Computed effects of mutations in an antibody Fv against a bacterial ribosomal protein

The target was the large ribosomal subunit protein uL29 from Bacteria: MKAEEIRTKTLDELEGQLGDLKKEQFNLRFQKATGQLENVARVRQVRRDIARVKTIAAQKRAEKK
The starting antibody Fv, with each chain numbered sequentially: VH: QVQLQQSGGGLVQPGGSMKIFCAASGFPLSKYGTDWVRQSPEKGLEWVAEIRPEWAGSETYYAESVKGRFTITRDDSKSRMSLQMNSLRAEDTGIYYCSGRKYFIRYWGQGTTVTVSS VL: DIQLTQTPLSLPVSLGDQASISCRSSQSLLQYDFENWFHWYLQKPGQSPKLLIYKVSKRASGVPDRFSGSGSGTDFTLKISSVEAEDLGVYFCSQDFIGLTFGGGTKLEIK

The two are predicted to dock like this:
């Protein structure tokens, strides 16, 4: 997920997207704990996407004084 | 505007099969997760099946009561989700809703009735 | 698996009464922002469920301010300050984070 694409979203959309990513992170942690995880790269990608969305949301909040 | 238009349904005998459909407009099915939820007087609203968005691997999940009998599929080129229901039982009777979630907001189809009876 | 228990199952009222509906979660929703996924729906006869309150307390678009939601952790409440005829129907709480689960419903009906 590219930072440029994330920046086009509203704060409400970013909060919702963060929620979707956290749900997927929870699902992947469960799959790993039960030995069902097939796509290890997705764990890393989801973690990176969460961090990117959080950073851009913080930047947008700072712009809206 | 988001619309989820359902079709199919009706009367079927126990042990029979049926396929129901959900056509979406204004809601990209591959981008957001979608579900089937059914409603009966005995159990109320009951989640049935989910297909995850493409970025989450399009994985499918089923309620234990339907696992092995029901199959959820998505056809992105037709903007359509479907539920194949096999080995139907009387307890599968109810109103079936397709549902899609865009962030915190869940959208619902109009419902289609499935009646499993002799 | 998160179970949601609604009370009461039936709530007879007169028009203009205050109404209060409770929903209790089998486990706390304070973790992982789970409360952001706690919602209330209204289902009128012959219709699909419609979103009423999302994220515990936020009114969906077009929902009158006589509806309010509150709660935290395991206990959540929907209040209607003055019931109108269009408010009659069945109310459901839901959680949408660990699976999708619903309360058993509360029928708001005229005495």
């Amino acid at each position: 997920m590219k930072a440029e694409e994330i920046r086009t979203k509203t704060l409400d959309e970013l909060e919702g997207q963060l929620g979707d990513l956290k749900k997927e992170q929870f699902n992947l942690r469960f799959q790993k704990a039960t030995g069902q995880l097939e796509n290890v790269a997705r764990v890393r990608q989801v973690r990176r996407d969460i961090a990117r969305v959080k950073t851009i949301a913080a930047q947008k909040r700072a712009e809206k004084k | 505007q988001v619309q989820l238009q359902q079709s199919g349904g009706g009367l079927v005998q126990p042990g029979g099969s049926m396929k129901i459909f959900c056509a979406a407009s204004g809601f990209p099915l591959s981008k957001y997760g979608t579900d089937w939820v059914r409603q009966s007087p005995e159990k109320g609203l009951e989640w049935v099946a989910e297909i995850r968005p493409e970025w989450a691997g399009s994985e499918t999940y089923y309620a234990e009561s339907v696992k092995g009998r029901f199959t959820i599929t998505r056809d992105d080129s037709k903007s359509r989700m479907s539920l194949q229901m096999n080995s139907l039982r009387a307890e599968d009777t109810g109103i079936y809703y397709c549902s899609g979630r865009k962030y915190f907001i869940r959208y619902w189809g109009q419902g289609t009735t499935v009646t499993v009876s002799s | 698996d998160i179970q949601l228990t609604q009370t009461p199952l039936s709530l007879p009222v007169s028009l203009g009464d205050q109404a209060s509906i409770s929903c209790r979660s089998s486990q706390s929703l304070l973790q992982y922002d789970f409360e952001n996924w706690f919602h209330w729906y209204l289902q009128k006869p012959g219709q699909s469920p419609k979103l009423l309150i999302y994220k515990v307390s936020k009114r969906a678009s077009g929902v009158p301010d006589r509806f309010s939601g509150s709660g935290s952790g395991t206990d959540f409440t929907l209040k209607i300050s003055s019931v109108e005829a269009e408010d009659l129907g069945v109310y459901f709480c839901s959680q949408d984070f660990i699976g999708l689960t619903f309360g058993g419903g509360t029928k708001l009906e005229i005495k």
Every structure and effect below is computed, not measured; each effect rests on an interface score from a structure prediction model.

When heavy-chain Y103P was put into the binder, predicted affinity for the target fell, so the starting design remained the parent. Tyr103 sits in CDR-H3, where its ring packed against target Glu13, Gly16 and Gln17. Pro103 packed on Asp12 and Gly16 instead. Nearby, heavy-chain Lys31 gained a salt bridge with Glu13, but Trp55 and Ala56 no longer packed on Glu24. The smaller, non-aromatic proline probably covered this helical surface less well than tyrosine, and the new salt bridge did not make up for it.

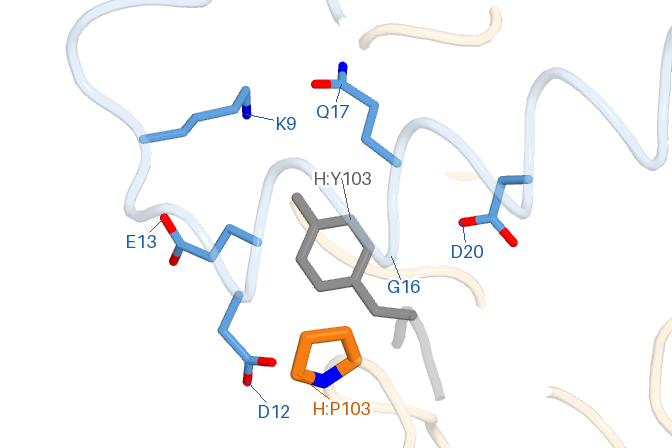
Heavy-chain Y103P near target Lys9, Asp12, Glu13, Gly16, Gln17 and Asp20, with the old side chain in gray, the new one in orange and the target's residues in blue. The close-ups each come from a single predicted structure, whose polar contacts are dashed; the text counts only contacts that most of the models share.

Light-chain K55E/F97H in the binder, compared with the parent, produced much looser predicted binding, and neither mutation was kept. In the parent, Lys55 of CDR-L2 formed a salt bridge with target Glu15, while Phe97 of CDR-L3 packed against Lys22 and Lys23. The model gave no dependable placement for the altered binder, so its new contacts cannot be read. Glu55 would bring a negative charge towards Glu15, a likely source of repulsion, but the two mutations were tested only together and their shares cannot be separated.

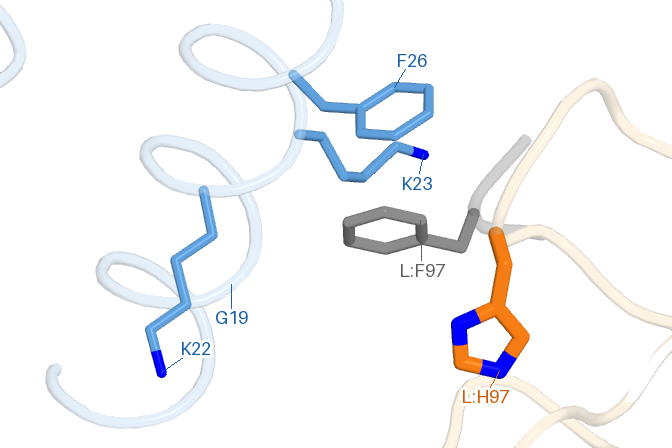
Light-chain F97H, with the variant laid onto the earlier design's pose, near target Gly19, Lys22, Lys23 and Phe26.

Following heavy-chain G57P and light-chain D33E, made together, this binder was predicted to bind the target more weakly, and the parent stayed unchanged. Gly57, in CDR-H2, made only slight contact with target Arg42, and so did Pro57. Asp33, in CDR-L1, held a salt bridge with Lys22, which the longer Glu33 preserved. The losses lay elsewhere: heavy-chain Trp55 stopped packing on Asp20 and Glu24. Proline's stiffness may have disturbed the loop that carries Trp55, though the pairing leaves this unproven.

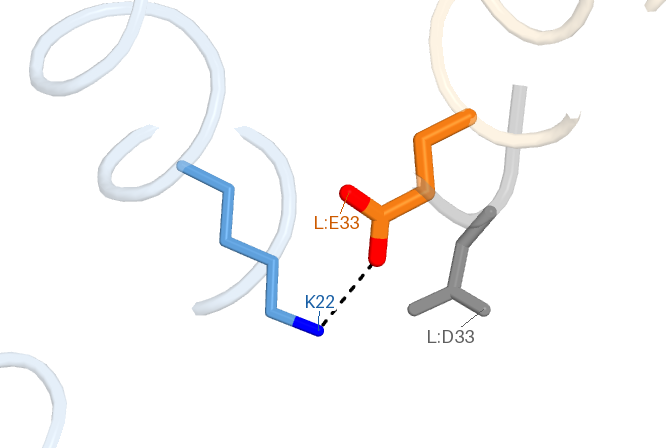
Light-chain D33E near target Lys22.

The next design was tagged heavy-chain R52N/A56D; the binder was now predicted to bind the target far less readily, and the parent was retained. Both residues lie in CDR-H2. Arg52 had formed a salt bridge with target Glu24; Ala56 had packed on the same glutamate and made a hydrogen bond to Arg42 through its backbone. No trustworthy arrangement was predicted for the variant. Asparagine carries no charge to pair with Glu24, and Asp56 would add a negative one nearby, so lost attraction and new repulsion are both plausible, without a way to apportion them.

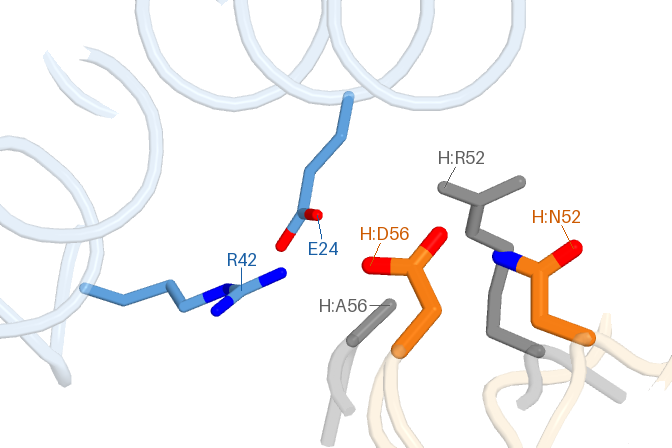
Heavy-chain R52N and A56D near target Glu24 and Arg42.

When heavy-chain R52I/G57S was put into the binder, predicted affinity for the target fell, and the parent again stood. Ile52 had no lasting contact with the target, so the salt bridge from Arg52 to Glu24 was gone. Ser57 touched Arg42 as lightly as Gly57 had, and Ala56 lost its packing on Glu24. The likeliest reason is that isoleucine, being uncharged, could not replace arginine's attraction to the glutamate, although G57S was present too.

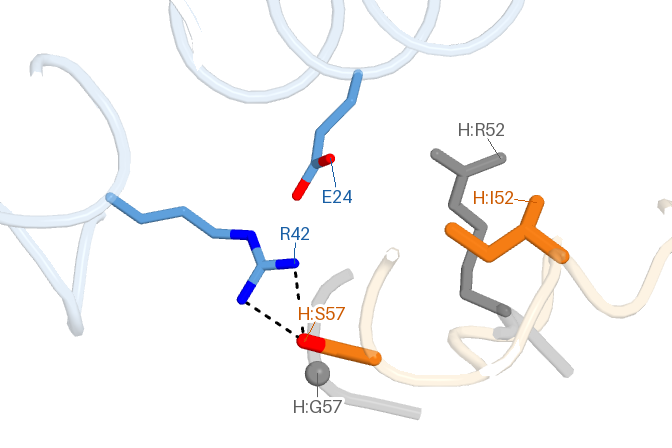
Heavy-chain R52I and G57S near target Glu24 and Arg42.

Heavy-chain W55Y/E59F in the binder, compared with the parent, produced much tighter predicted binding, and both mutations were carried forward in a new parent. Trp55 of CDR-H2 had packed on target Asp20, Leu21 and Glu24. Tyr55 packed instead on Met1 and Arg42, with a hydrogen bond to Gln17 and another from its backbone to Arg42. At position 59, also in CDR-H2, Glu59 gave up a salt bridge with Arg42, and Phe59 packed on Glu38 and Asn39. Light-chain Trp37 added packing on Asp20, and the backbone of light-chain Phe97 gained a hydrogen bond to Asn27. Tyrosine can combine ring packing with hydrogen bonding, which may have helped, but the gain belongs to the pair.

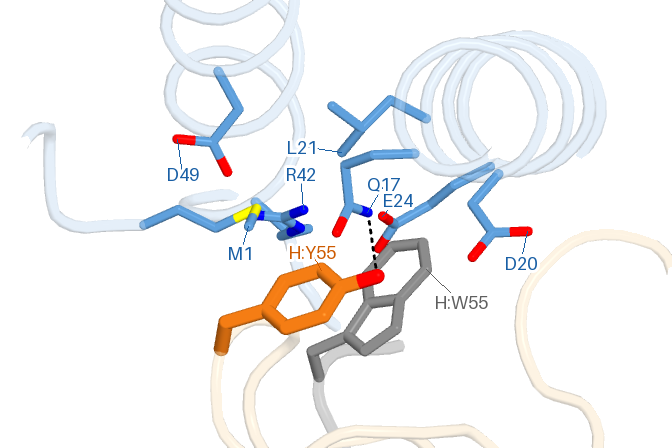
Heavy-chain W55Y near target Met1, Gln17, Asp20, Leu21, Glu24, Arg42 and Asp49.

Following heavy-chain Y55F/R101G, this binder was predicted to bind the target more weakly, so Tyr55 and Arg101 stayed in the parent. Phe55 packed on target Met1, Gln17, Asp20 and Leu21 but lost both hydrogen bonds made by Tyr55. In CDR-H3, Arg101 had formed a salt bridge with Asp20 while lying near the like-charged Lys23; Gly101 made no steady contact. The binder also shifted on the target, and heavy-chain Arg52 took up a salt bridge with Asp20. Removing a hydroxyl and a positive charge probably cost polar contacts, but the design does not show which loss mattered more.

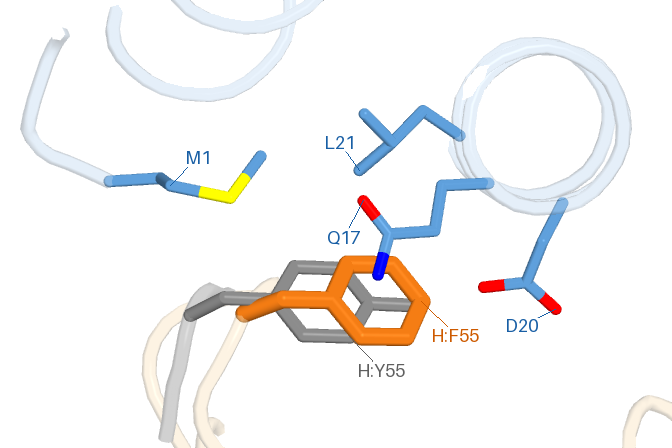
Heavy-chain Y55F, with the old binder laid onto the new pose, near target Met1, Gln17, Asp20 and Leu21.

The following design was tagged light-chain Y32M/W37R; the binder was now predicted to bind the target far less readily, and neither mutation was adopted. Tyr32, in CDR-L1, packed on target Phe26. Trp37, a framework residue, packed on Gly19, Asp20 and Lys23. No reliable pose was found for the variant, so the contacts of Met32 and Arg37 remain unknown. Both mutations removed an aromatic ring from the interface, which may have weakened packing there, but this design could not tell them apart.

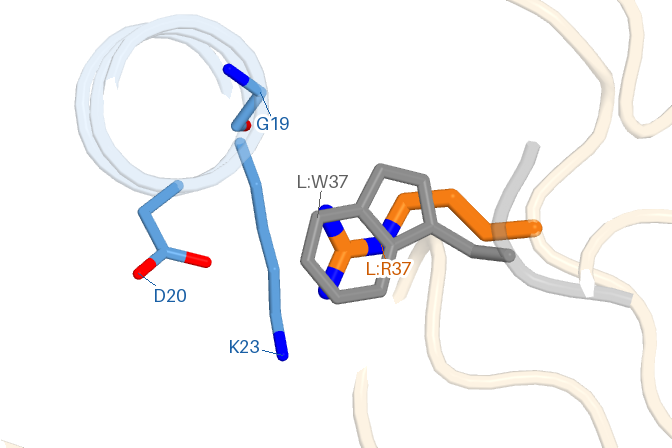
Light-chain W37R, with the variant laid onto the earlier design's pose, near target Gly19, Asp20 and Lys23.

When light-chain D96F was put into the binder, predicted affinity for the target fell sharply, and Asp96 was kept in the parent. This CDR-L3 residue held target Lys23 in two ways, through a salt bridge from its side chain and a hydrogen bond from its backbone. Phe96 still packed on Lys23 but made neither polar contact. Heavy-chain Phe104 also stopped packing on Gly19. As the only mutation made, D96F suggests that ring packing is a poor substitute for a negative charge facing this lysine.

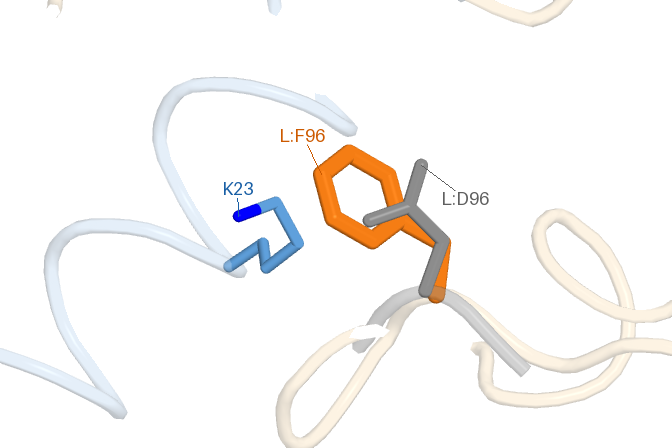
Light-chain D96F near target Lys23.

Light-chain Y32H in the binder, compared with the parent, produced tighter predicted binding, and His32 joined W55Y and E59F in the new parent. Tyr32 had packed on target Phe26, whereas His32 only grazed it. Heavy-chain Phe104 also lost its packing on Gly19. The listed contacts therefore shrank while the prediction improved, and they do not explain the result.

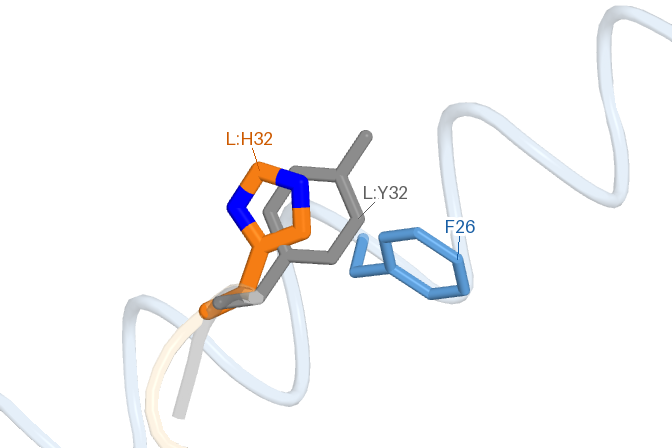
Light-chain Y32H near target Phe26.

Following light-chain W37A, this binder was predicted to bind the target much more weakly, and Trp37 remained in the parent. The tryptophan had packed on target Gly19, Asp20 and Lys23; with alanine, the model again offered no dependable pose. Here position 37 was changed alone, so the predicted loss can be assigned to it. The probable reason is size: alanine lacks the broad aromatic surface that covered these three residues.

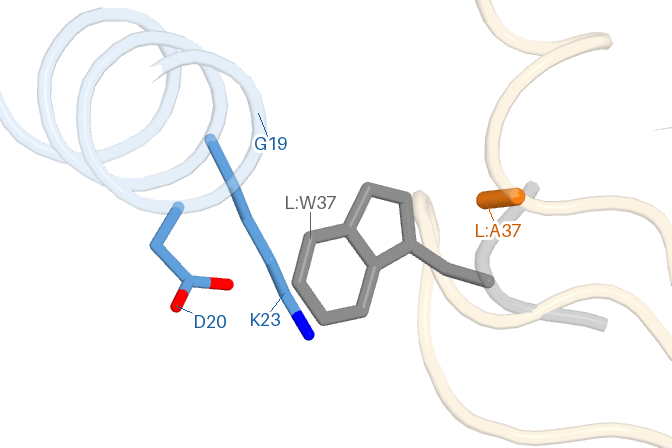
Light-chain W37A near target Gly19, Asp20 and Lys23.

The next design was tagged heavy-chain A56S; the binder was now predicted to bind the target about as before, and the parent kept Ala56. The alanine had packed on target Arg42. Ser56 exchanged that contact for a hydrogen bond to Glu24 and one from its backbone to Asn39. Heavy-chain Arg52 also gained packing on Glu24, and Phe104 gained packing on Gly16. Serine is small and polar, so the new hydrogen bonds may simply have offset the lost packing.

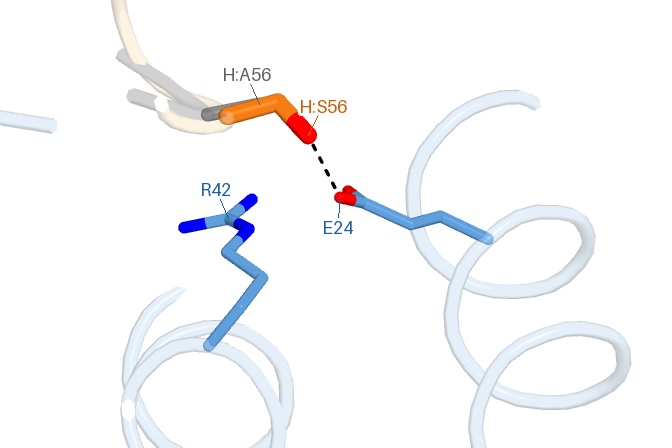
Heavy-chain A56S near target Glu24 and Arg42.

When heavy-chain Y55W/F59E was put into the binder, predicted affinity for the target fell sharply, and the parent was left as it was. These mutations restored the starting residues at both positions. Trp55 returned to packing on target Asp20, Leu21 and Glu24, losing Tyr55's contacts with Met1, Gln17 and Arg42. Glu59 no longer packed on Glu38 and Asn39 and instead lay near the like-charged Glu24, a probable source of repulsion. The pose shifted, and the backbone hydrogen bond from light-chain Phe97 to Asn27 disappeared. The result agrees with the earlier gain from W55Y/E59F, but again only for the pair.

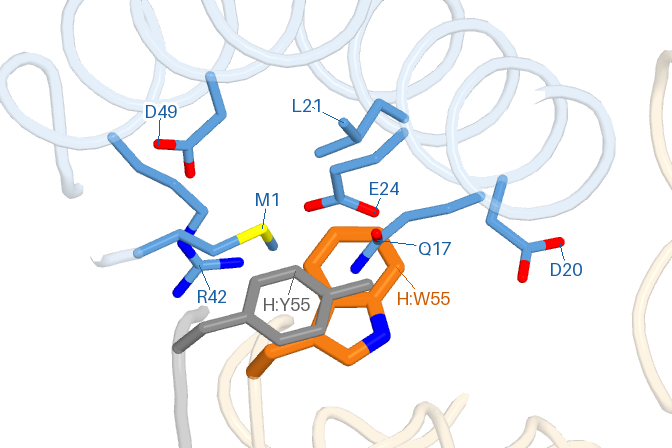
Heavy-chain Y55W near target Met1, Gln17, Asp20, Leu21, Glu24, Arg42 and Asp49.

Heavy-chain G33S in the binder, compared with the parent, produced tighter predicted binding, and Ser33 was carried forward. Position 33 lies in CDR-H1, and neither glycine nor serine made a steady contact with the target. Elsewhere, heavy-chain Arg52 gained packing on Glu24, while light-chain Trp37 lost its packing on Gly19. Any benefit would have to be indirect, and these mixed changes do not account for it.

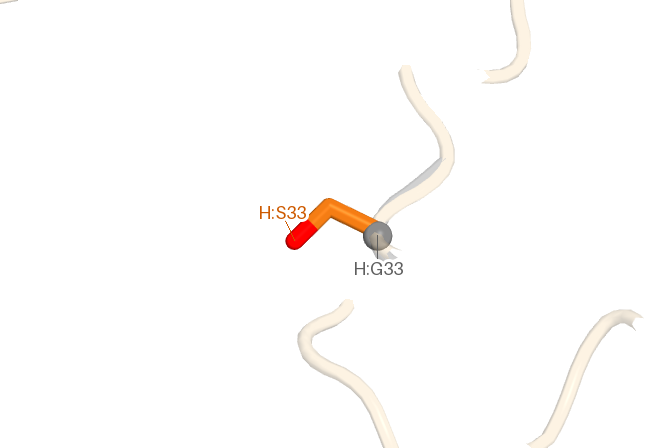
Heavy-chain G33S, with no target residue close enough to be drawn.

Following heavy-chain F104Y, this binder was predicted to bind the target about as strongly as before, and Phe104 was retained. In CDR-H3, Phe104 had made only slight contact with target Gly16 and Gly19. Tyr104 packed on Gly16 and formed a hydrogen bond to Glu15, which also gained a salt bridge with light-chain Lys55. Against this, heavy-chain Arg52 lost its packing on Glu24. The added polar contacts may have been balanced by that loss.

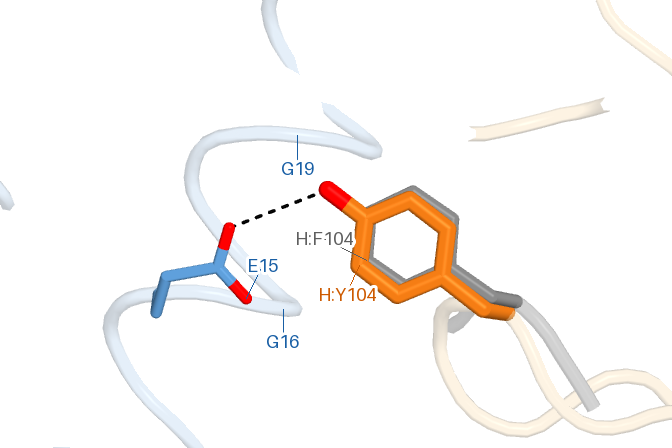
Heavy-chain F104Y near target Glu15, Gly16 and Gly19.

The last design was tagged heavy-chain F59T and light-chain D96S; the binder was now predicted to bind the target less readily, and the parent did not change. Phe59 had packed on target Glu38 and Asn39, but Thr59 only brushed Asn39. Ser96 kept the backbone hydrogen bond to Lys23 and lost the salt bridge. Threonine is smaller than phenylalanine and serine is uncharged, so both changes plausibly weakened contacts, in proportions this design cannot reveal.

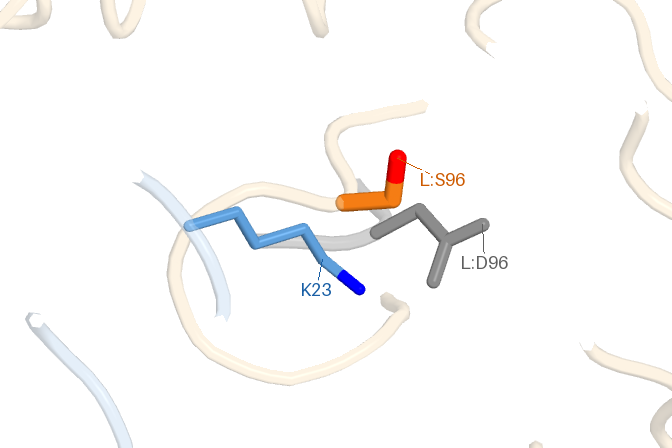
Light-chain D96S near target Lys23.

The best design overall was therefore the parent carrying heavy-chain G33S, W55Y and E59F with light-chain Y32H, predicted to bind far more strongly than the starting design: VH: QVQLQQSGGGLVQPGGSMKIFCAASGFPLSKYSTDWVRQSPEKGLEWVAEIRPEYAGSFTYYAESVKGRFTITRDDSKSRMSLQMNSLRAEDTGIYYCSGRKYFIRYWGQGTTVTVSS VL: DIQLTQTPLSLPVSLGDQASISCRSSQSLLQHDFENWFHWYLQKPGQSPKLLIYKVSKRASGVPDRFSGSGSGTDFTLKISSVEAEDLGVYFCSQDFIGLTFGGGTKLEIK

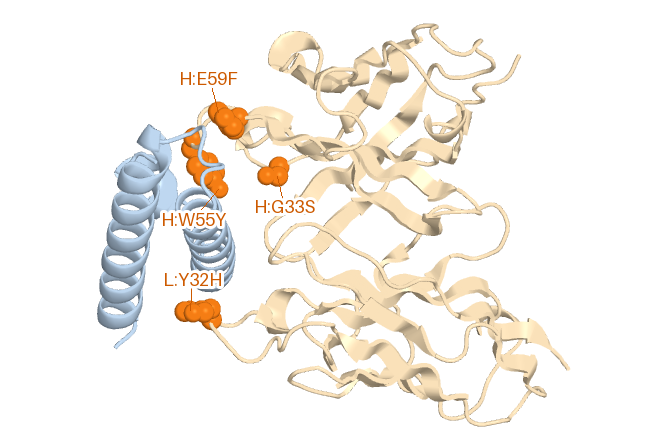
The whole final complex, with the target in pale blue, the binder in pale orange and the side chains that differ from the start as orange spheres.

Taken together, the predictions favor a binder that meets this helical, charge-rich target with aromatic rings and well-matched charges. The clearest evidence comes from single mutations. Light-chain position 37 wants tryptophan over Gly19, Asp20 and Lys23, and alanine there was strongly disfavored. Light-chain position 96 wants aspartate facing Lys23, since phenylalanine cost much of the predicted affinity. Heavy-chain position 103 is better served by tyrosine than by proline against Glu13, Gly16 and Gln17.

Other preferences rest on paired mutations and are less certain. In the heavy chain, tyrosine at 55 and phenylalanine at 59 were favored together, and every pair that replaced either one was predicted to be worse. Arginine at 52, opposite Glu24, and at 101, opposite Asp20, also appears worth keeping. So do light-chain Lys55, near Glu15, and Phe97, which packs near Lys23. The predictions advise against placing acidic side chains close to Glu15 or Glu24, and against giving up a charge that already has a partner.

Some positions were more forgiving. Serine at heavy-chain 56 and tyrosine at heavy-chain 104 were predicted to be neutral. Histidine at light-chain 32 and serine at heavy-chain 33 were favored although their contacts do not show why, so they are better treated as observations than as rules.